# Fitting a nanobody to a bacterial peptidoglycan endopeptidase

The site on this bacterial peptidoglycan endopeptidase posed a problem of mixed chemistry. Arginines and aspartates lay among small hydrophobic patches and exposed backbone, so a binder had to cover nonpolar surface while accommodating both signs of charge. Nothing was measured in a laboratory: every structure and effect came from computer prediction.

Target sequence: MSNDAVDRARSLIGTRFRAQGRDPQLGLDCLGLAMIAHCIDGAKIRRDYRLSGDHRRELMAGLASGFRRVPPSQQRAGDLMLIRVATDQYHLAVRTPAGFVHADARRGVVETPGPPAWSVVATYRRRVRAIRGNS

Starting nanobody: QVQLQESGGGLVQAGGSLRLSCAASGSNGTFIMAGWYRQAPGKQREFVAISYQEFTVYAGSVKGRFTISRDNAKNTVYLQMNSLEPEDTAVYYCNVEQNDVDYWGQGTQVTVSA

A model of the two together, with the target as the first chain:
Amino acid sequence: MSNDAVDRARSLIGTRFRAQGRDPQLGLDCLGLAMIAHCIDGAKIRRDYRLSGDHRRELMAGLASGFRRVPPSQQRAGDLMLIRVATDQYHLAVRTPAGFVHADARRGVVETPGPPAWSVVATYRRRVRAIRGNS
Amino acid sequence: QVQLQESGGGLVQAGGSLRLSCAASGSNGTFIMAGWYRQAPGKQREFVAISYQEFTVYAGSVKGRFTISRDNAKNTVYLQMNSLEPEDTAVYYCNVEQNDVDYWGQGTQVTVSA
Repeated sequence: MSNDAVDRARSLIGTRFRAQGRDPQLGLDCLGLAMIAHCIDGAKIRRDYRLSGDHRRELMAGLASGFRRVPPSQQRAGDLMLIRVATDQYHLAVRTPAGFVHADARRGVVETPGPPAWSVVATYRRRVRAIRGNS
Repeated sequence: QVQLQESGGGLVQAGGSLRLSCAASGSNGTFIMAGWYRQAPGKQREFVAISYQEFTVYAGSVKGRFTISRDNAKNTVYLQMNSLEPEDTAVYYCNVEQNDVDYWGQGTQVTVSA
């Protein structure tokens, strides 16, 4: 079965980090990476959000139309992981078969082997979209 | 109710070029994602290129040789394929996403002879 989100995330490896970056030619942050990997409509996501405080709740609510929360024990490749990296500071990453792809502030977009070193506090799976046509 | 019609496939010698077109009808606006996938006989469908909003992403095997573009006024997506290799032989499918629905065309055959 195709892992289109994984393939798209991996094609972005090497992209420069840029806070609030949404353009893969100029740089991405973790939200920009997730949006491209899952083709999330940018009009549904308010720009300038940080994954902290009230903005995190609004961001996650905006994702709910396209994603469902899954238990961490049922995580699989393509899922988005919400990771707590410090008190009230969160990161998004795309789960891959080998580990996860994320936008690291120092290294840019990289794939890191194995599970994250930080707590995964939620896992989200793209809702099955209706398919029309020959596929 | 988006309908997709691919065209531009055919037989070409290695090193040659083709331009695929995908005309979309029944759309109520700009697609968030439009893209090309391909499937060779006996293989899984694989990602080739997407146009996501105003940005493009390519599979590693086609970077530098293929260019995706689109004309939102005509609701048409293009794939310019240069320096074709026999390994590019496949049925190429157009895909667009609108309102959380994926639409697929019927595909167009590209055959690259040695």

Residues are numbered sequentially along each chain, not by an antibody scheme. All substitutions were in the nanobody, and target residues are identified as such. Each design was built on and compared with the parent sequence, meaning the best one so far.

## Y52P+F55L

In CDR2, Y52 packed against target M35, I36, C39 and I40 and hydrogen-bonded to the M35 and I40 backbone, while F55 lay against target R22, D23 and P24. Replacing both weakened the modelled interaction. No reliable pose emerged, but losing two broad rings probably cost packing.

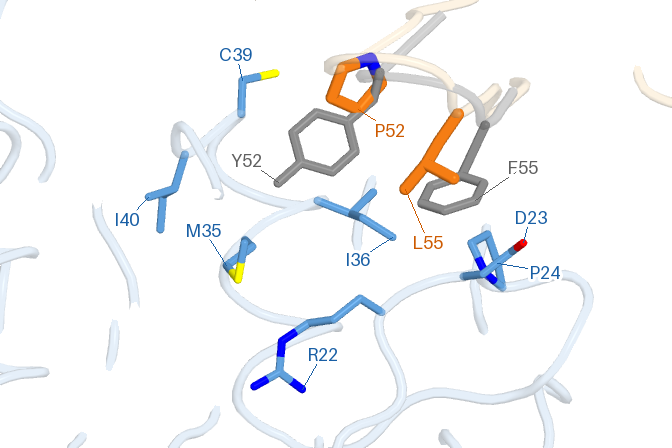
Y52P+F55L near target R22, P24, M35 and I40, with old side chains gray, new ones orange and target residues blue. Dashes in these pictures mark polar contacts in a single prediction; some don't hold up in repeat predictions, and the text doesn't count them.

## I50Y+Y58R

Also in CDR2, I50 rested on target R8, and Y58 grazed target S11. Predicted affinity was essentially unchanged, so the parent sequence stayed. The binding geometry was too uncertain to show how either new side chain fitted.

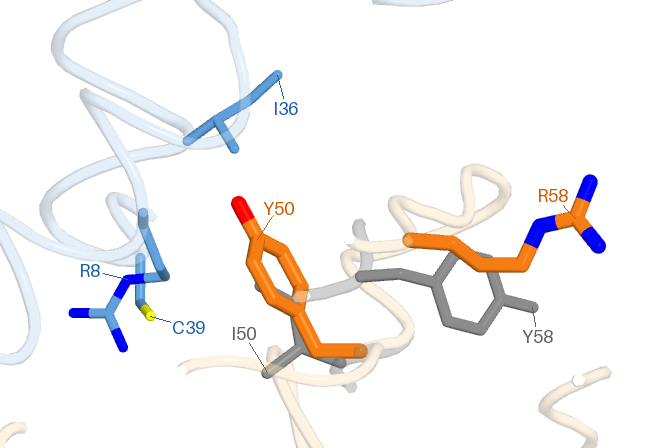
I50Y+Y58R with target R8, I36 and C39.

## F55D

This design put a small acid in place of the ring covering target R22, D23 and P24. The substitution was expected to reduce affinity. Its pose was unresolved, though aspartate would plausibly cover proline poorly and could repel target D23.

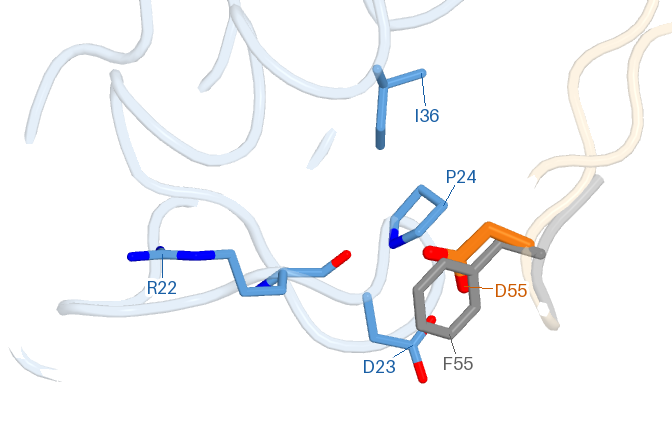
F55D laid onto the parent sequence's pose, beside target R22, D23 and P24.

## I32V+V57Y

I32 in CDR1 contacted target D41, and V57 in CDR2 sat against target L12 and I36. The modelled interaction got weaker, with no dependable pose. Tyrosine may have been too bulky for that hydrophobic patch, but this pair could not separate the two effects.

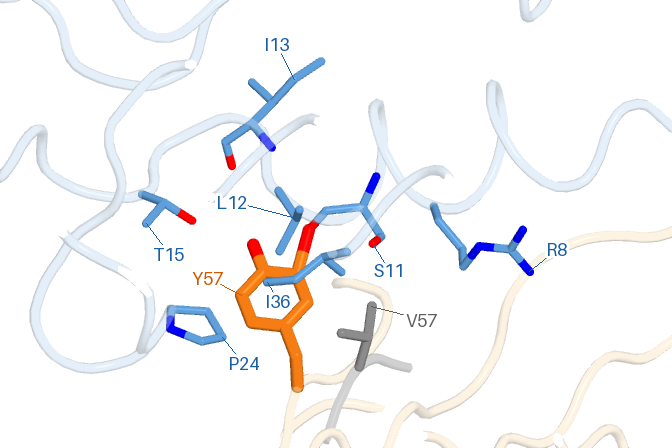
V57Y among target R8, L12, P24 and I36.

## Y52M

Here only the tyrosine lying across target M35, I36, C39 and I40 changed. Predicted affinity fell. The model could not place the nanobody with confidence, but the result suggested that a flexible hydrophobic chain was a poor substitute for a flat ring.

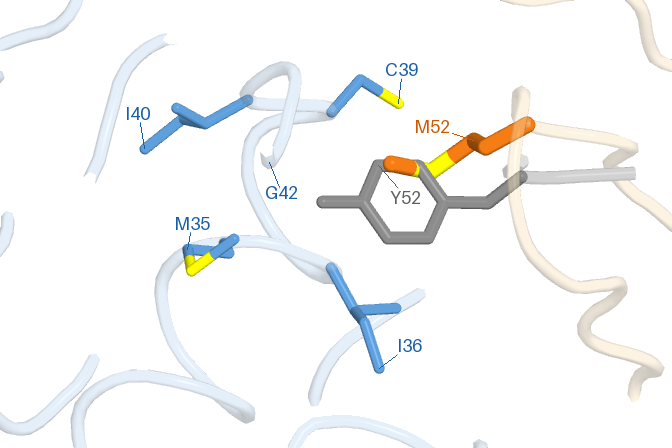
Y52M beside target M35, I36, C39 and I40.

## Y58Q+D100F

Y58 only brushed target S11, and D100 in CDR3 had marginal contact with target R126, R129 and A130. The modelled interaction was about as strong as before, and the pair was not kept. The pose was uncertain, although tolerance made sense for two peripheral side chains.

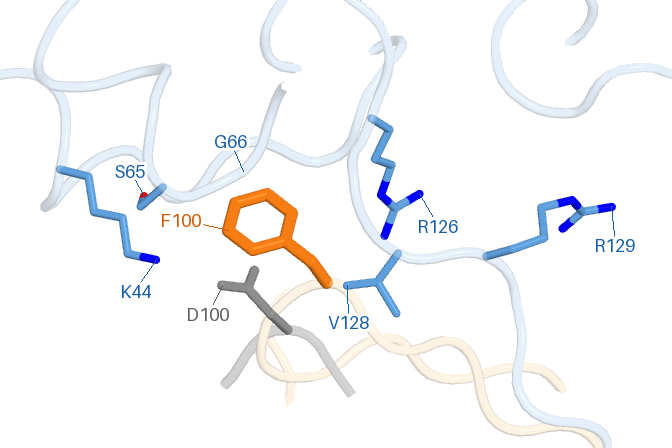
D100F near target K44, R126 and R129.

## Y52R+D100S

These substitutions removed the ring on target M35, I36, C39 and I40 and the acid loosely adjoining target R126 and R129. Together they were expected to reduce affinity. No trustworthy geometry was available, but the earlier Y52M result made the loss of tyrosine the likelier cause.

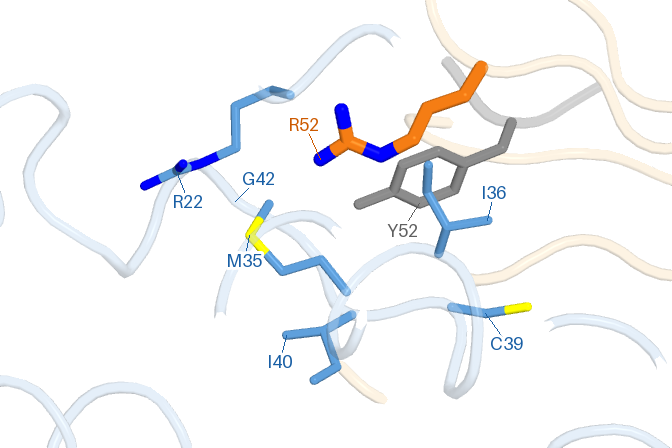
Y52R with target M35, I36, C39 and I40.

## I50L+Y52H

I50 had packed on target R8, and Y52 had supplied both packing and hydrogen bonds around target I40. Predicted affinity held level, leaving the parent sequence in place.

L50 now touched target C39, and H52 kept the hydrogen bond to the target I40 backbone. F55 lost target R22, while framework Q44 reached target S2 and R45 formed a salt bridge with target D4. Histidine's polar aromatic ring may have preserved part of tyrosine's role.

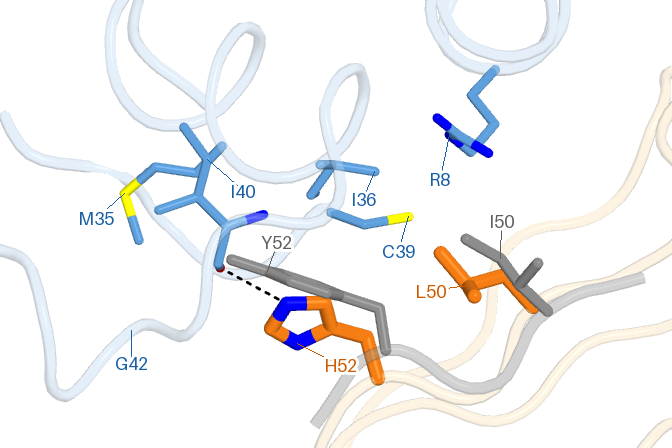
I50L+Y52H near target R8, C39 and I40.

## F55D+D102E

F55 covered target R22, D23 and P24. In CDR3, D102 made a salt bridge with target R129 and backbone hydrogen bonds with target A130 and R132. The modelled interaction weakened, and the pose was unreliable. Since F55D alone had done likewise, little could be inferred about glutamate.

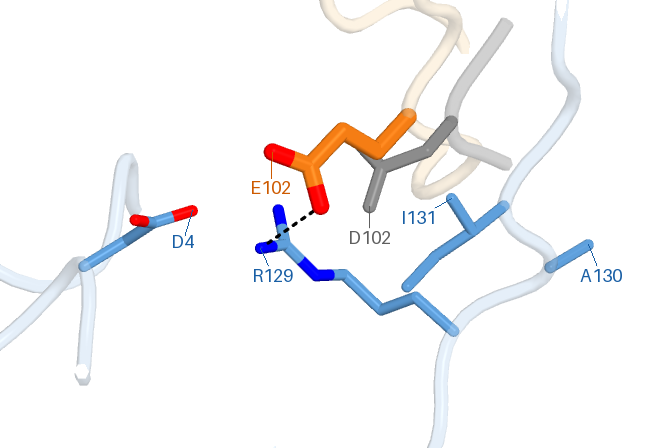
D102E beside target D4, R129, A130 and I131.

## Y52F+F55Y

This design moved a hydroxyl from the ring on target M35, I36, C39 and I40 to the ring on target R22, D23 and P24. No appreciable change in affinity was predicted, and the parent sequence remained. Although the contacts were unresolved, aromatic shape appeared to matter more than the hydroxyl.

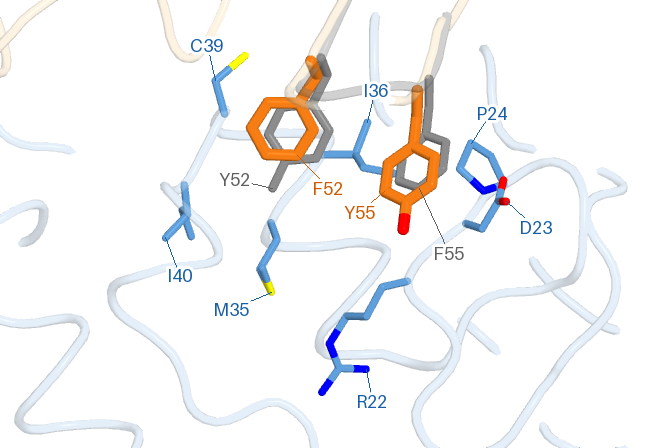
Y52F+F55Y with target R22, P24, M35 and I40.

## E97Q

E97 in CDR3 packed against target R129, and glutamine offered nearly the same shape without the charge. The modelled interaction became much stronger, making this the new parent sequence.

Q97 hydrogen-bonded to target R126, and CDR3 shifted along the target strand. D100 gained a backbone hydrogen bond with target R129, and V101 moved from target A130 to I131. D102 lost its salt bridge with target R129 and backbone bond with A130, while framework R45 paired with target D4. Removing an acid near arginines might seem unfavorable, but the neutral amide probably let the loop align better.

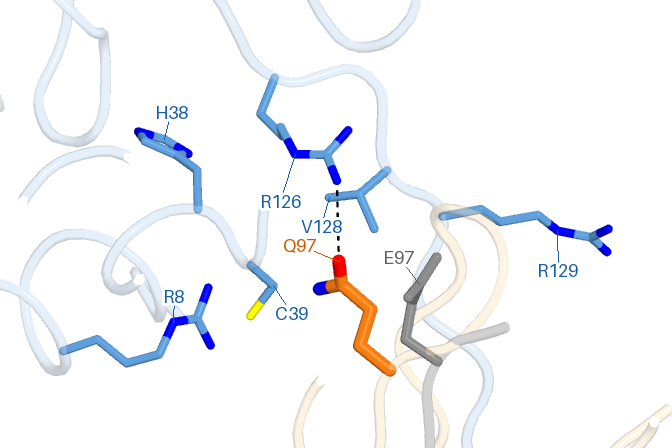
E97Q near target C39, R126 and R129.

## T56L+D100Q

T56 in CDR2 skimmed target P24 and Q25. D100 now had a salt bridge with target R126, besides its backbone bond with target R129. The pair left predicted affinity about the same and was set aside.

L56 hardly reached target P24. Q100 kept the backbone bond and hydrogen-bonded to the target S65 and G66 backbone, while Q53 bonded to that of target G42. These gains may have offset the lost salt bridge.

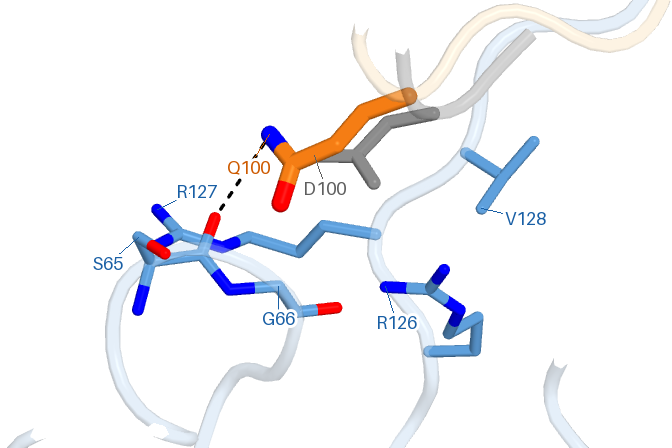
D100Q with target S65, G66 and R126.

## I32V+Y58P

In this parent sequence, I32 packed on target C39 and D41, and Y58 still only grazed target S11. The modelled interaction neither strengthened nor weakened noticeably, so neither substitution was retained. V32 and P58 reproduced those contacts, and framework Q44 picked up target M1. The removed atoms had probably contributed little.

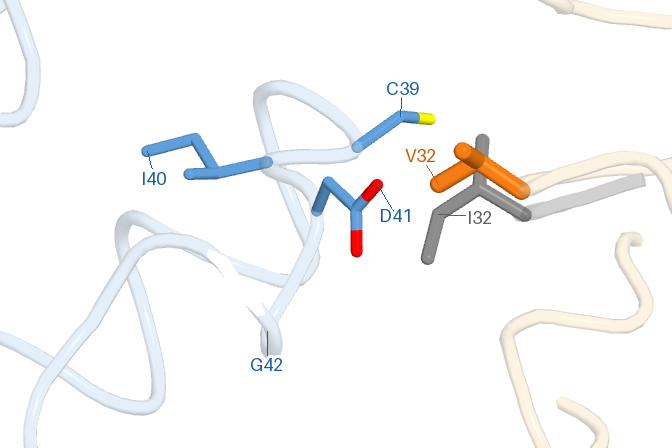
I32V beside target C39 and D41.

## Y103D

Y103 in CDR3 packed against target I131. Aspartate there was expected to reduce affinity.

D103 made only glancing contact with target R132. V101 also lost target I131, D100 lost its backbone bond with target R129, and F47 left target S11. New contacts from Q1 to target R132 and D100 to target K44 evidently did not compensate. The ring had probably helped hold CDR3 against the strand.

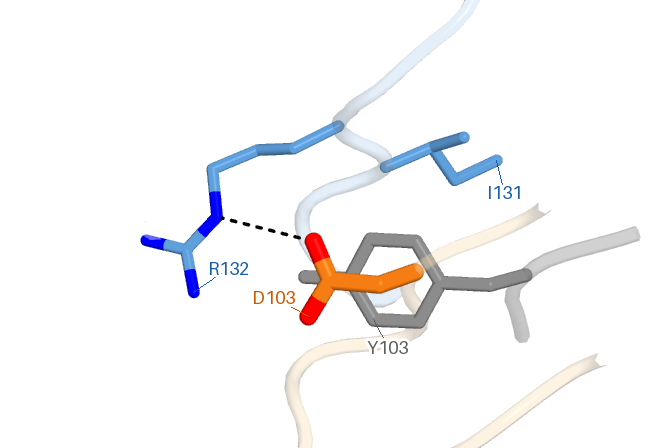
Y103D with target I131 and R132.

## I32V+D102L

I32 lay on target C39 and D41. D102 packed on target V128 and A130 and made backbone bonds with target R129 and I131, but sat close to the like charge of target D4. Predicted affinity rose sharply, and this became the parent sequence.

V32 kept only target D41, and L102 kept both backbone bonds. Q97 traded target R126 for the target C39 backbone, D100 gained a salt bridge with target K44, Y52 gained packing on target I40, and F47 lost target S11. Relief of charge repulsion was a plausible explanation, especially as I32V had brought no gain in other pairs, but D102L was never tested alone.

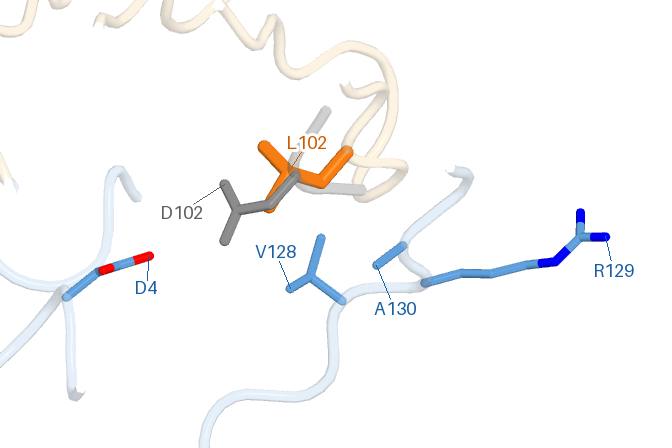
D102L near target D4, V128, R129 and A130.

## D100G

D100 now formed salt bridges with target K44 and R126 and a backbone bond with target R129. Removing its side chain made little difference to the modelled interaction, and the parent sequence was kept. G100 only brushed target V128 and R129. The contacts did not explain this tolerance, although salt bridges can add little once the cost of shedding water is paid.

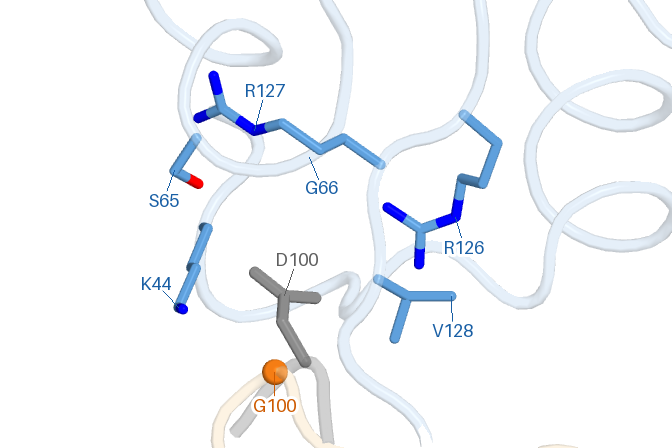
D100G with target K44, R126 and V128.

## M33S+Q53E

M33 in CDR1 packed on target C39, and Q53 in CDR2 lightly touched target G42. This pair was expected to enhance affinity and was carried forward.

S33 still contacted target C39. E53 hydrogen-bonded to the target G42 backbone despite approaching the like charge of target D41. Framework F47 regained target S11 and made a backbone hydrogen bond to target D7. The nanobody may have settled more closely, though neither substitution could be credited separately.

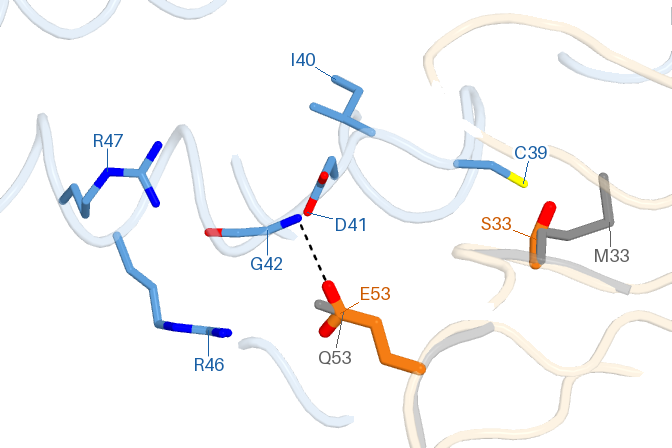
M33S+Q53E near target C39, D41 and G42.

## The resulting nanobody

The best design was I32V+M33S+Q53E+E97Q+D102L. It had a confidently predicted interface and a far stronger modelled interaction than the starting nanobody.

Final sequence: QVQLQESGGGLVQAGGSLRLSCAASGSNGTFVSAGWYRQAPGKQREFVAISYEEFTVYAGSVKGRFTISRDNAKNTVYLQMNSLEPEDTAVYYCNVQQNDVLYWGQGTQVTVSA

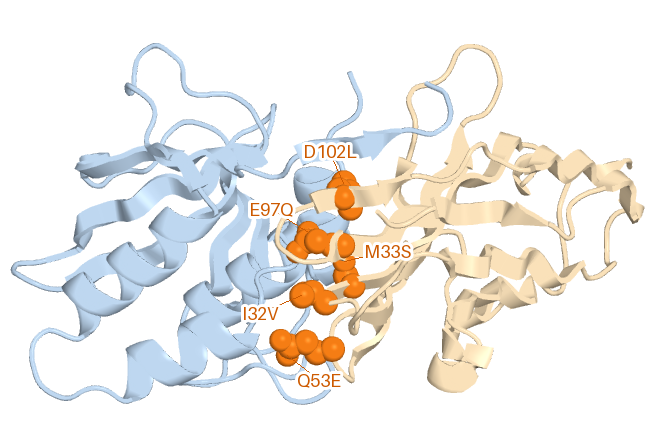
The final complex, with the target pale blue, the nanobody pale orange and substituted side chains as orange spheres.

## What this target wants from a binder

The predictions favored aromatic rings at binder position 52, against target M35, I36, C39 and I40, and at 55, against target R22, D23 and P24. Designs with nonaromatic replacements at either position all had lower predicted affinity. The compact V57 on target L12 also seemed worth keeping, though the evidence came from a paired substitution.

In CDR3, the predictions favored backbone pairing with target R129 and I131, supported by V101 and Y103 on target I131 and extended by framework W104. Neutral glutamine at 97 gave the clearest single gain. An uncharged residue at 102 and the S33/E53 pair also belonged to improved designs. Framework Y37, R45 and F47 covered the target helix carrying D4 and R8, while positions 58 and 100 tolerated varied side chains.

The main thing to avoid was assuming that an arginine-rich site called for acids everywhere. The predictions disfavored them at 55, 97 and 103, and probably at 102 beside target D4.